Reading a minibinder's interface with a NUDIX protein

A tyrosine sits where one of the target's strands gives way to a loop, its aromatic ring next to a proline. It is a useful landmark on this NUDIX domain-containing protein from Chloroflexota, where the site mixes nonpolar side chains with charged loops and helices. Every structure and outcome here is computed, so statements about binding rest on prediction rather than measurement.

The target sequence, possibly one domain of the protein, is: MPISAYVAKLRAKIGNDLLLLPGVTAVVINSRDEVLLQLRRDTETWAPPSGGVEPGETVADAAIREVFEETGIAVAPARIVAVLSGRGYVVTYPNGDQMATVTTVFRCRPADDSTPRVNDDESLAIRYFPRDDLPENMLPRHRRIIALALKDCAPPYFDPPAQ

The 72-residue starting binder is: GALSFDDPADAEYLFRQVAAYRYRRLAELGRADRPDDGPTPEDMEALARLYYERFRERHGTDDYSAFVASLR

Structure prediction before any mutation:
């Protein structure tokens, strides 16, 4: 999917300057204790579905939309597992663009037993993986996010104050 | 000299080569400046190491210069 019209409009006005945008990540876990992952085209690594929040959406709306857009799976957000923010989430792209995110991480459950599929041009593959057999081709950050979502009854994680 | 992830200057060079490759791929897909979950500095190191491991497995060699060449 191309960049949102909202982000494109901002870039036209501010050039390469830092954009701070809200995002979501959805860790979808089915009744068989399997985790829904996409093989991302941009990194060629497995990751949970994720994306930006659009104007007018709640973070829960965005999580539902992103999972469906990427995988064809309808989900219900069950709980917030983390809010990720701060200096470690700033990206500088090779063209000089800078972006930072504040990301709400949800644990979600699928609404039904539908088979996931590649549903946009951002994924090379979509699969459920057993929680104890996650793929090796995964960024450590995504592995940590999944681990947080798999904890029972834990309060949401947040990055600690810097000082 | 020979490149290695163990040398900090070489590691930074290797990270930049993988970043350039990834962004060329994104540009081909019209996605060069997507705002969601792009690689953080930690992600860039991890991604470069993952790409090198795939290169080693695929080509049966442990040659960083050949790896960098493969990112064209």

The binder meets the target with two helices and the loop between them. Each round mutates the parent, meaning the best design so far, and is compared with it.

Round 1 makes R22M in the first helix and G38L in the loop. R22 forms a salt bridge with target D42 and rests on T43, while G38 only grazes target V91, Y93 and R141. The modelled interaction gets much stronger, and this design becomes the parent. M22 lies against D42 and T43, and L38 settles on V91 and Y93. Leucine probably covers nonpolar surface that glycine leaves bare, though either mutation could contribute.

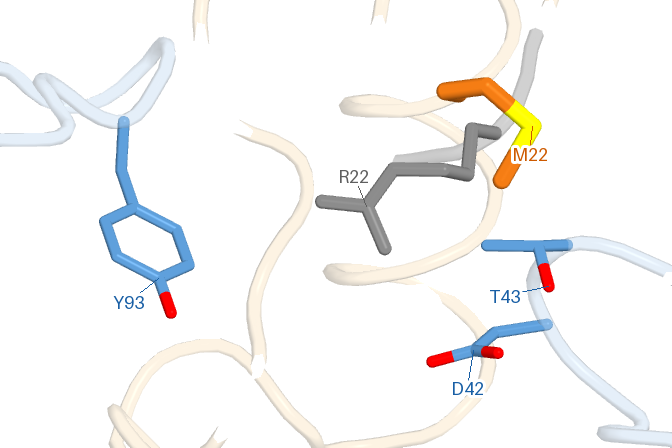
R22M beside target D42, T43 and Y93, with the old side chain gray, the new one orange and target residues blue. These views use one predicted model apiece and draw its polar contacts as dashes; the description keeps to bonds found in a majority of the models.

Round 2 pairs A32L, at a loop residue touching target Y93, with E53R, at a second-helix residue with no lasting contact. The result scores above the parent and replaces it. L32 stays on Y93, R53 brushes target E136, and binder D33 gains contacts with target R11, L19 and Y93. A larger nonpolar group against the ring may steady the loop, but its effect is not isolated.

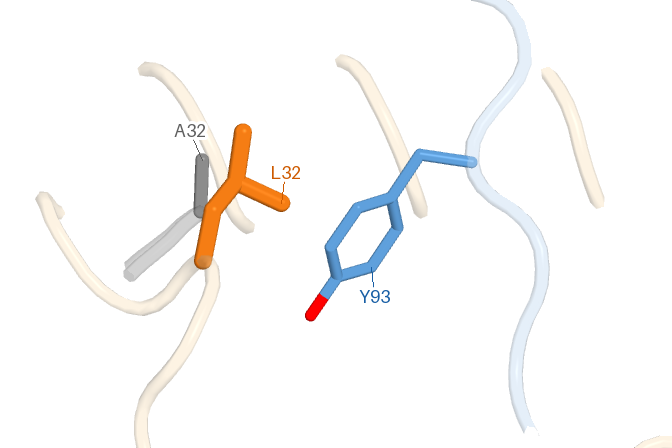
A32L with target Y93.

Round 3 tries L50I and Y51R in the second helix. L50 skims target T45 and N137 through L139, and Y51 hydrogen-bonds to the backbone of target T43. The pair is expected to hurt badly and is dropped. I50 meets T45 and N137, and R51 pairs with target E44, but the T43 bond disappears, as do binder R25's links to target R41, D42 and E44. The new salt bridge seems a poor trade for that network.

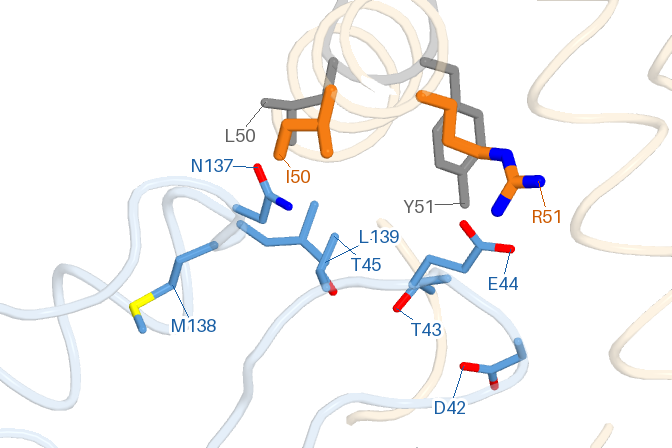
L50I and Y51R near target T43, E44, T45 and N137.

Round 4 combines E12A, at a first-helix position with no steady contact, and P39L, where the loop rests on target T43. The modelled interaction strengthens, giving a new parent. A12 remains out of contact and L39 stays on T43, while binder Y23 reaches target N95 and L38 reaches target Y89. Removing proline's backbone constraint may let the loop seat better, although E12A could also matter.

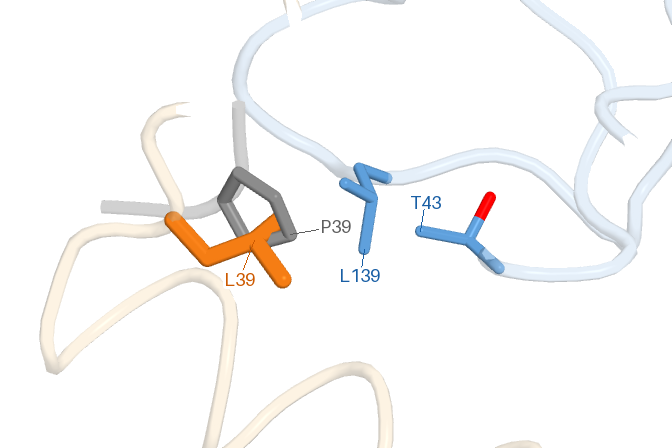
P39L with target T43 and L139.

Round 5 introduces L26R and L47V, one in each helix. L26 lies against target D42, and L47 against target T43 and L139. This design scores far below the parent and is discarded. R26 pairs with D42 but also approaches the positive target R40, and V47 hardly reaches L139. Charge repulsion and lost nonpolar contact are both plausible costs.

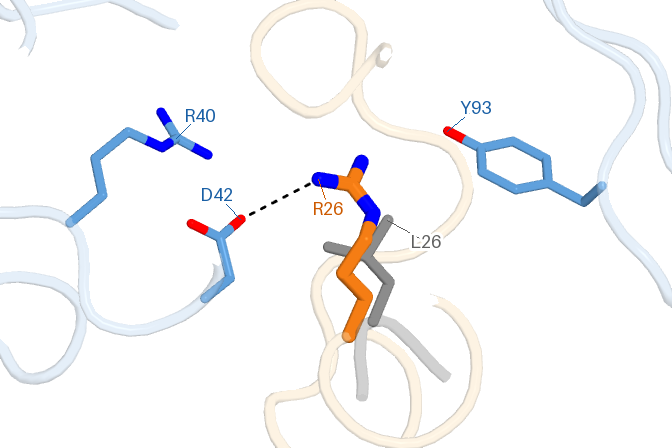
L26R among target R40, D42 and Y93.

Round 6 makes Y23F and D37H. Y23, in the first helix, covers target Y93, P94 and N95; the loop's D37 pairs with target R40 but sits near the like-charged D42. The modelled interaction is essentially unchanged, so the parent stays. F23 keeps the same partners, and H37 hydrogen-bonds to R40 and D42. Unless the effects cancel, the hydroxyl of Y23 appears dispensable.

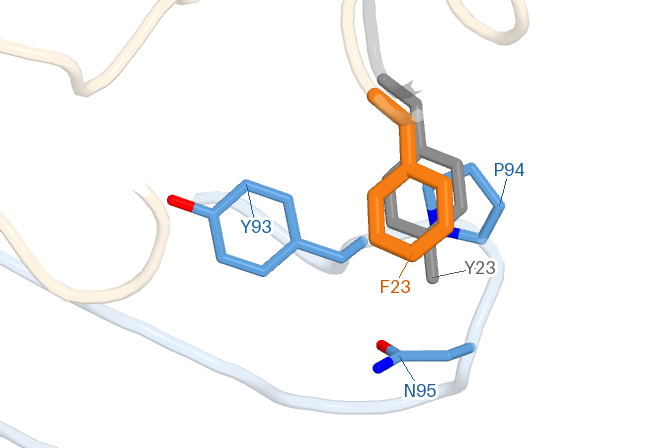
Y23F against target Y93, P94 and N95.

Round 7 tests Y23L with L38V. Y23 has the same contacts as before, and L38 now nestles among target Y89, V90, V91, M99, A100 and T101, its backbone bonded to R141. The modelled interaction weakens, and neither mutation is kept. L23 loses N95, and V38 loses V90, A100 and the R141 bond. Smaller side chains probably fill these surfaces less completely.

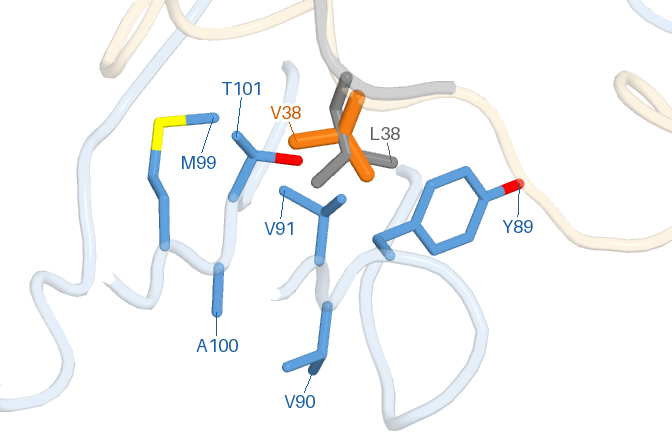
L38V with target Y89, V90, V91, M99, A100 and T101.

Round 8 makes Y51T alone, replacing the tyrosine that leans on target T43 and bonds to its backbone. It is expected to hurt and is not adopted. T51 has no steady contact. Threonine also carries a hydroxyl, but is probably too short to deliver it. Since the long R51 of round 3 also lacks the T43 bond, tyrosine's combination of reach and shape seems to matter.

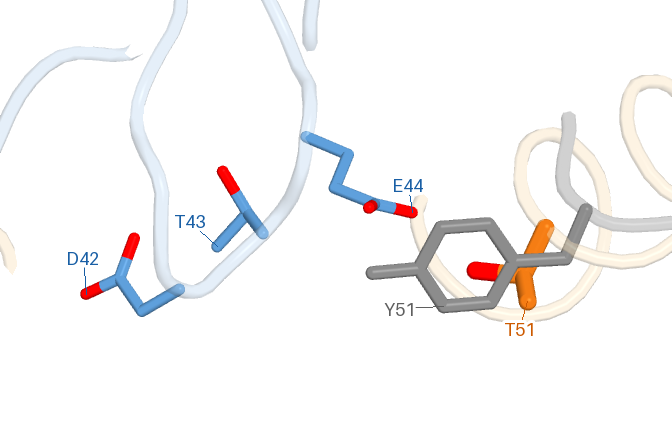
Y51T near target D42, T43 and E44.

Round 9 brings together Y23M, at the ring on target Y93, P94 and N95, and L47T, at the leucine on target T43 and L139. The design scores far below the parent, which is retained. The binder shifts on the target, leaving M23 on V91 and T47 only grazing L139 and P140. Disturbing a support in each helix may be what lets it slide.

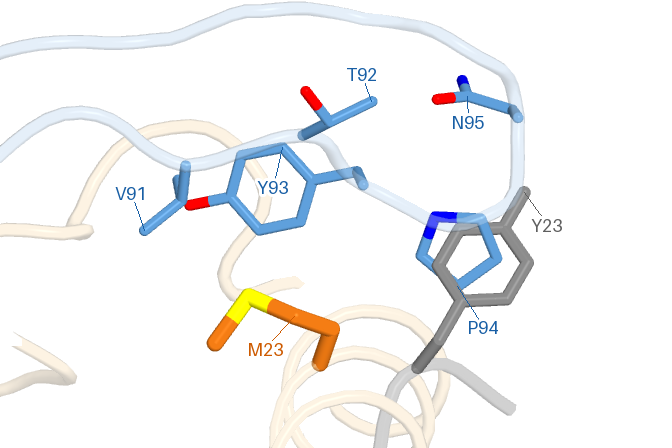
Y23M with target V91, Y93, P94 and N95.

Round 10 changes the loop with G30W and R34V. G30 makes a backbone hydrogen bond with target I3, while R34 contacts target M1 and I3 and forms a salt bridge with E122. The modelled interaction gets far weaker, and both are rejected. The prediction cannot place this binder reliably, so there are no new contacts to interpret. Crowding by tryptophan and loss of arginine's polar links are possible causes.

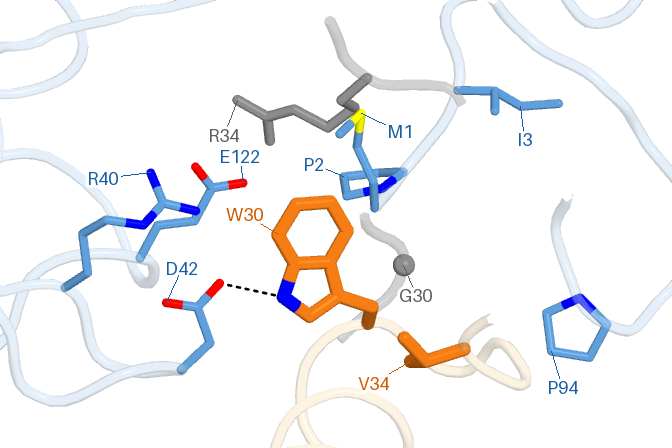
G30W and R34V with target M1, I3 and E122.

Round 11 makes L38E and T40A in the loop. L38 occupies the patch around target V91 and M99, and T40 lightly touches target G88 and R141. These mutations are expected to hurt greatly and are left behind. E38 abandons the patch for target R40, T43 and L139, while A40 just brushes V91. A carboxylate is costly to bury, which probably explains why it moves to pair with R40.

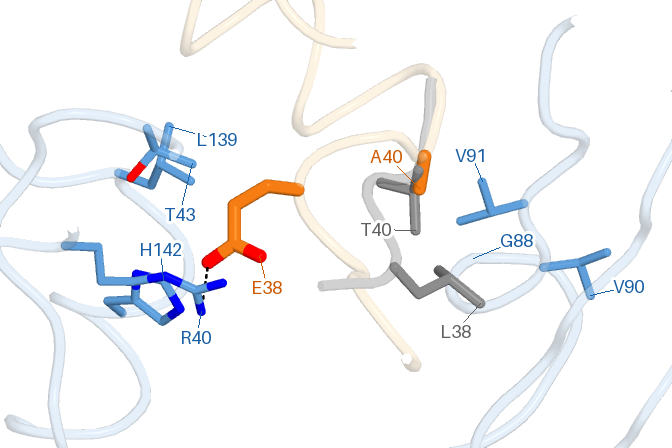
L38E and T40A with target R40, T43, V91 and L139, the old binder laid onto the new pose.

Round 12 makes only D37G, removing the aspartate between its salt-bridge partner, target R40, and the like-charged target D42. The mutation is expected to help and joins the parent. G37 scarcely touches R40, binder D36 also loses its salt bridge there, and binder L29 gains contact with target R41. Relief of repulsion may contribute, but D37H removed the same charge without a net gain in round 6. Glycine's small size or backbone freedom may be the difference.

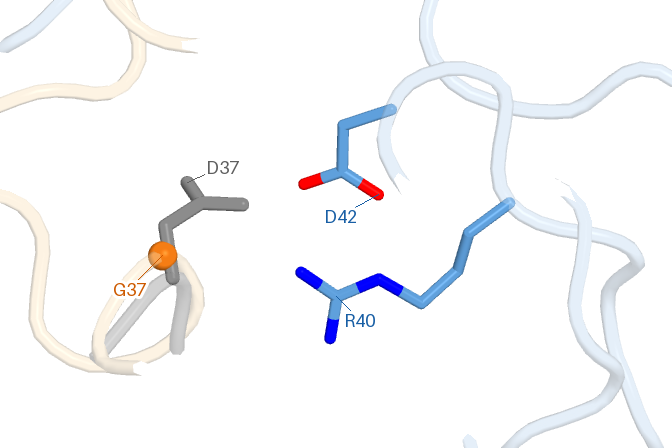
D37G beside target R40 and D42.

Round 13 tries E42R and R54A in the second helix, where E42 pairs with target R144 and R54 with target E44. The variant scores far below the parent and is set aside. Neither replacement holds a steady contact. These salt bridges probably help anchor the helix, although their separate worth is unknown.

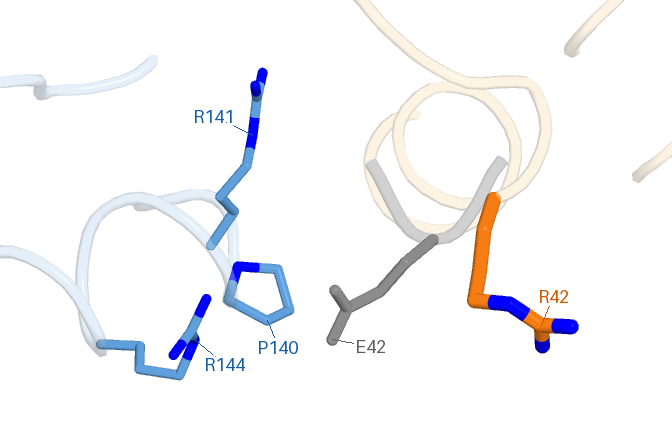
E42R near target P140, R141 and R144.

Round 14 applies R31G and T40D to the loop. R31 forms salt bridges with target D42 and E122 despite the nearby R40, and T40 skims target G88, Y89 and R141. The modelled interaction gets weaker, so the parent stands. G31 barely reaches target I3, and D40 barely reaches G88. Losing arginine's acidic partners is a likely cost, though T40D may add to it.

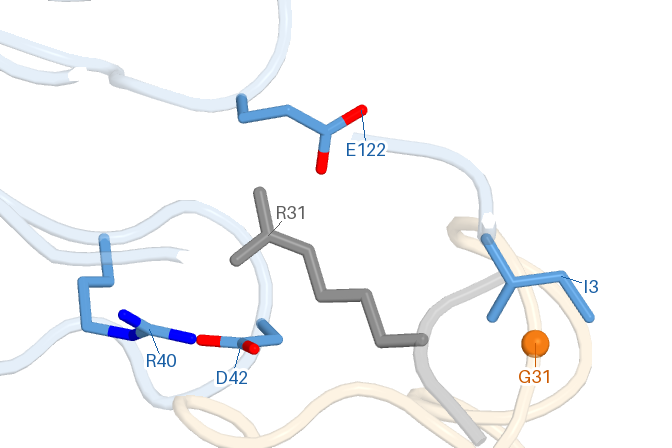
R31G with target I3, R40, D42 and E122.

Round 15 repeats Y23L and L38V on the parent that now carries G37. Y23 rests on target Y93 and P94, and L38 on target Y89, V90, V91, M99 and T101, with its backbone bond to R141. The pair again scores below the parent and is dropped. L23 keeps tyrosine's partners, whereas V38 loses V90, M99 and the R141 bond. That suggests, without proving, that valine's shorter reach is the main cost.

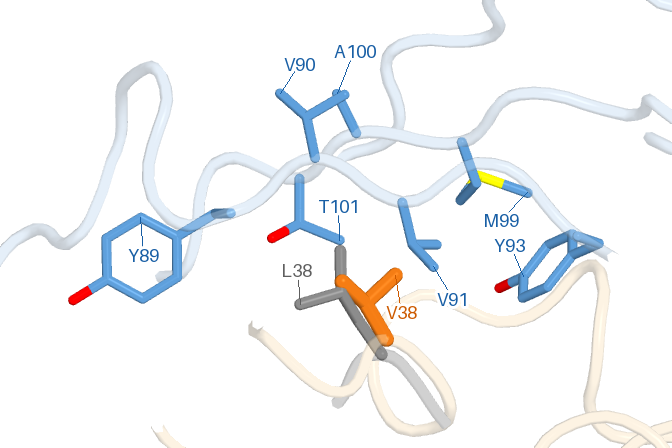
L38V with target Y89, V90, V91, M99 and T101.

Round 16 makes P35S and A46L. The loop's P35 fits against target L21, P22, G23, G52 and T101, and the second helix's A46 touches target P140. The combination is expected to hurt and is not kept. S35 bonds to the backbone of target G51 and G52 but leaves L21, P22 and G23, while L46 finds no partner beyond P140. The hydrogen bonds probably cannot repay the loss of proline's close fit and rigidity.

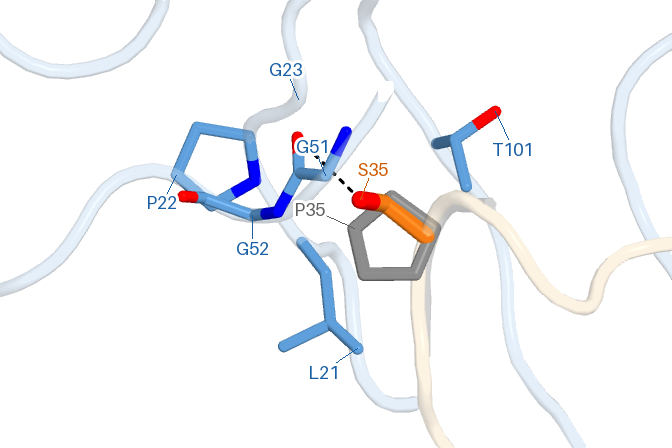
P35S with target L21, P22, G23, G51, G52 and T101.

The best design comes from round 12 and carries E12A, R22M, A32L, D37G, G38L, P39L and E53R. It scores far above the start, with a confidently predicted interface.

Its sequence is: GALSFDDPADAAYLFRQVAAYMYRRLAELGRLDRPDGLLTPEDMEALARLYYRRFRERHGTDDYSAFVASLR

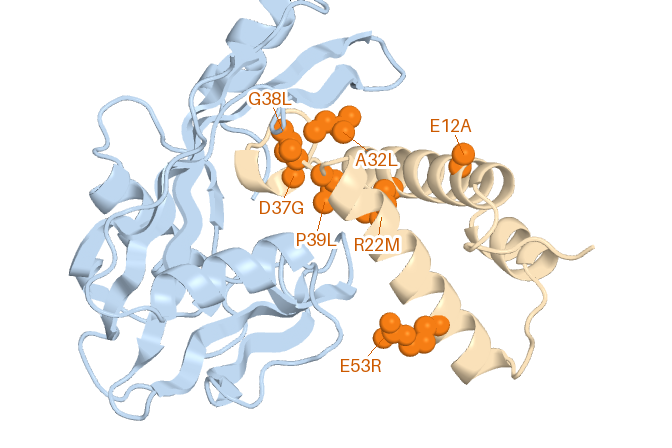
The final complex, with the target pale blue, the binder pale orange and side chains that differ from the start as orange spheres.

For this target, the predictions favor a binder loop that fills nonpolar surface: leucine at 38 on the target's V91 and M99 patch, proline at 35 by target L21 and P22, and a flexible glycine at 37. They favor an aromatic ring at binder 23 and leucine at 32 around target Y93, with leucines at 39 and 47 and tyrosine at 51 around target T43. Matched charges complete the interface, with binder R31 and R34 facing target E122, E42 facing target R144, and R54 facing target E44. Apart from positions 37 and 51, these preferences come from paired mutations and are less certain. The predictions argue against charge at 26 or 38, shorter side chains at 38, 47 or 51, bulk at 30, and giving up a close nonpolar fit merely to add a salt bridge or hydrogen bond.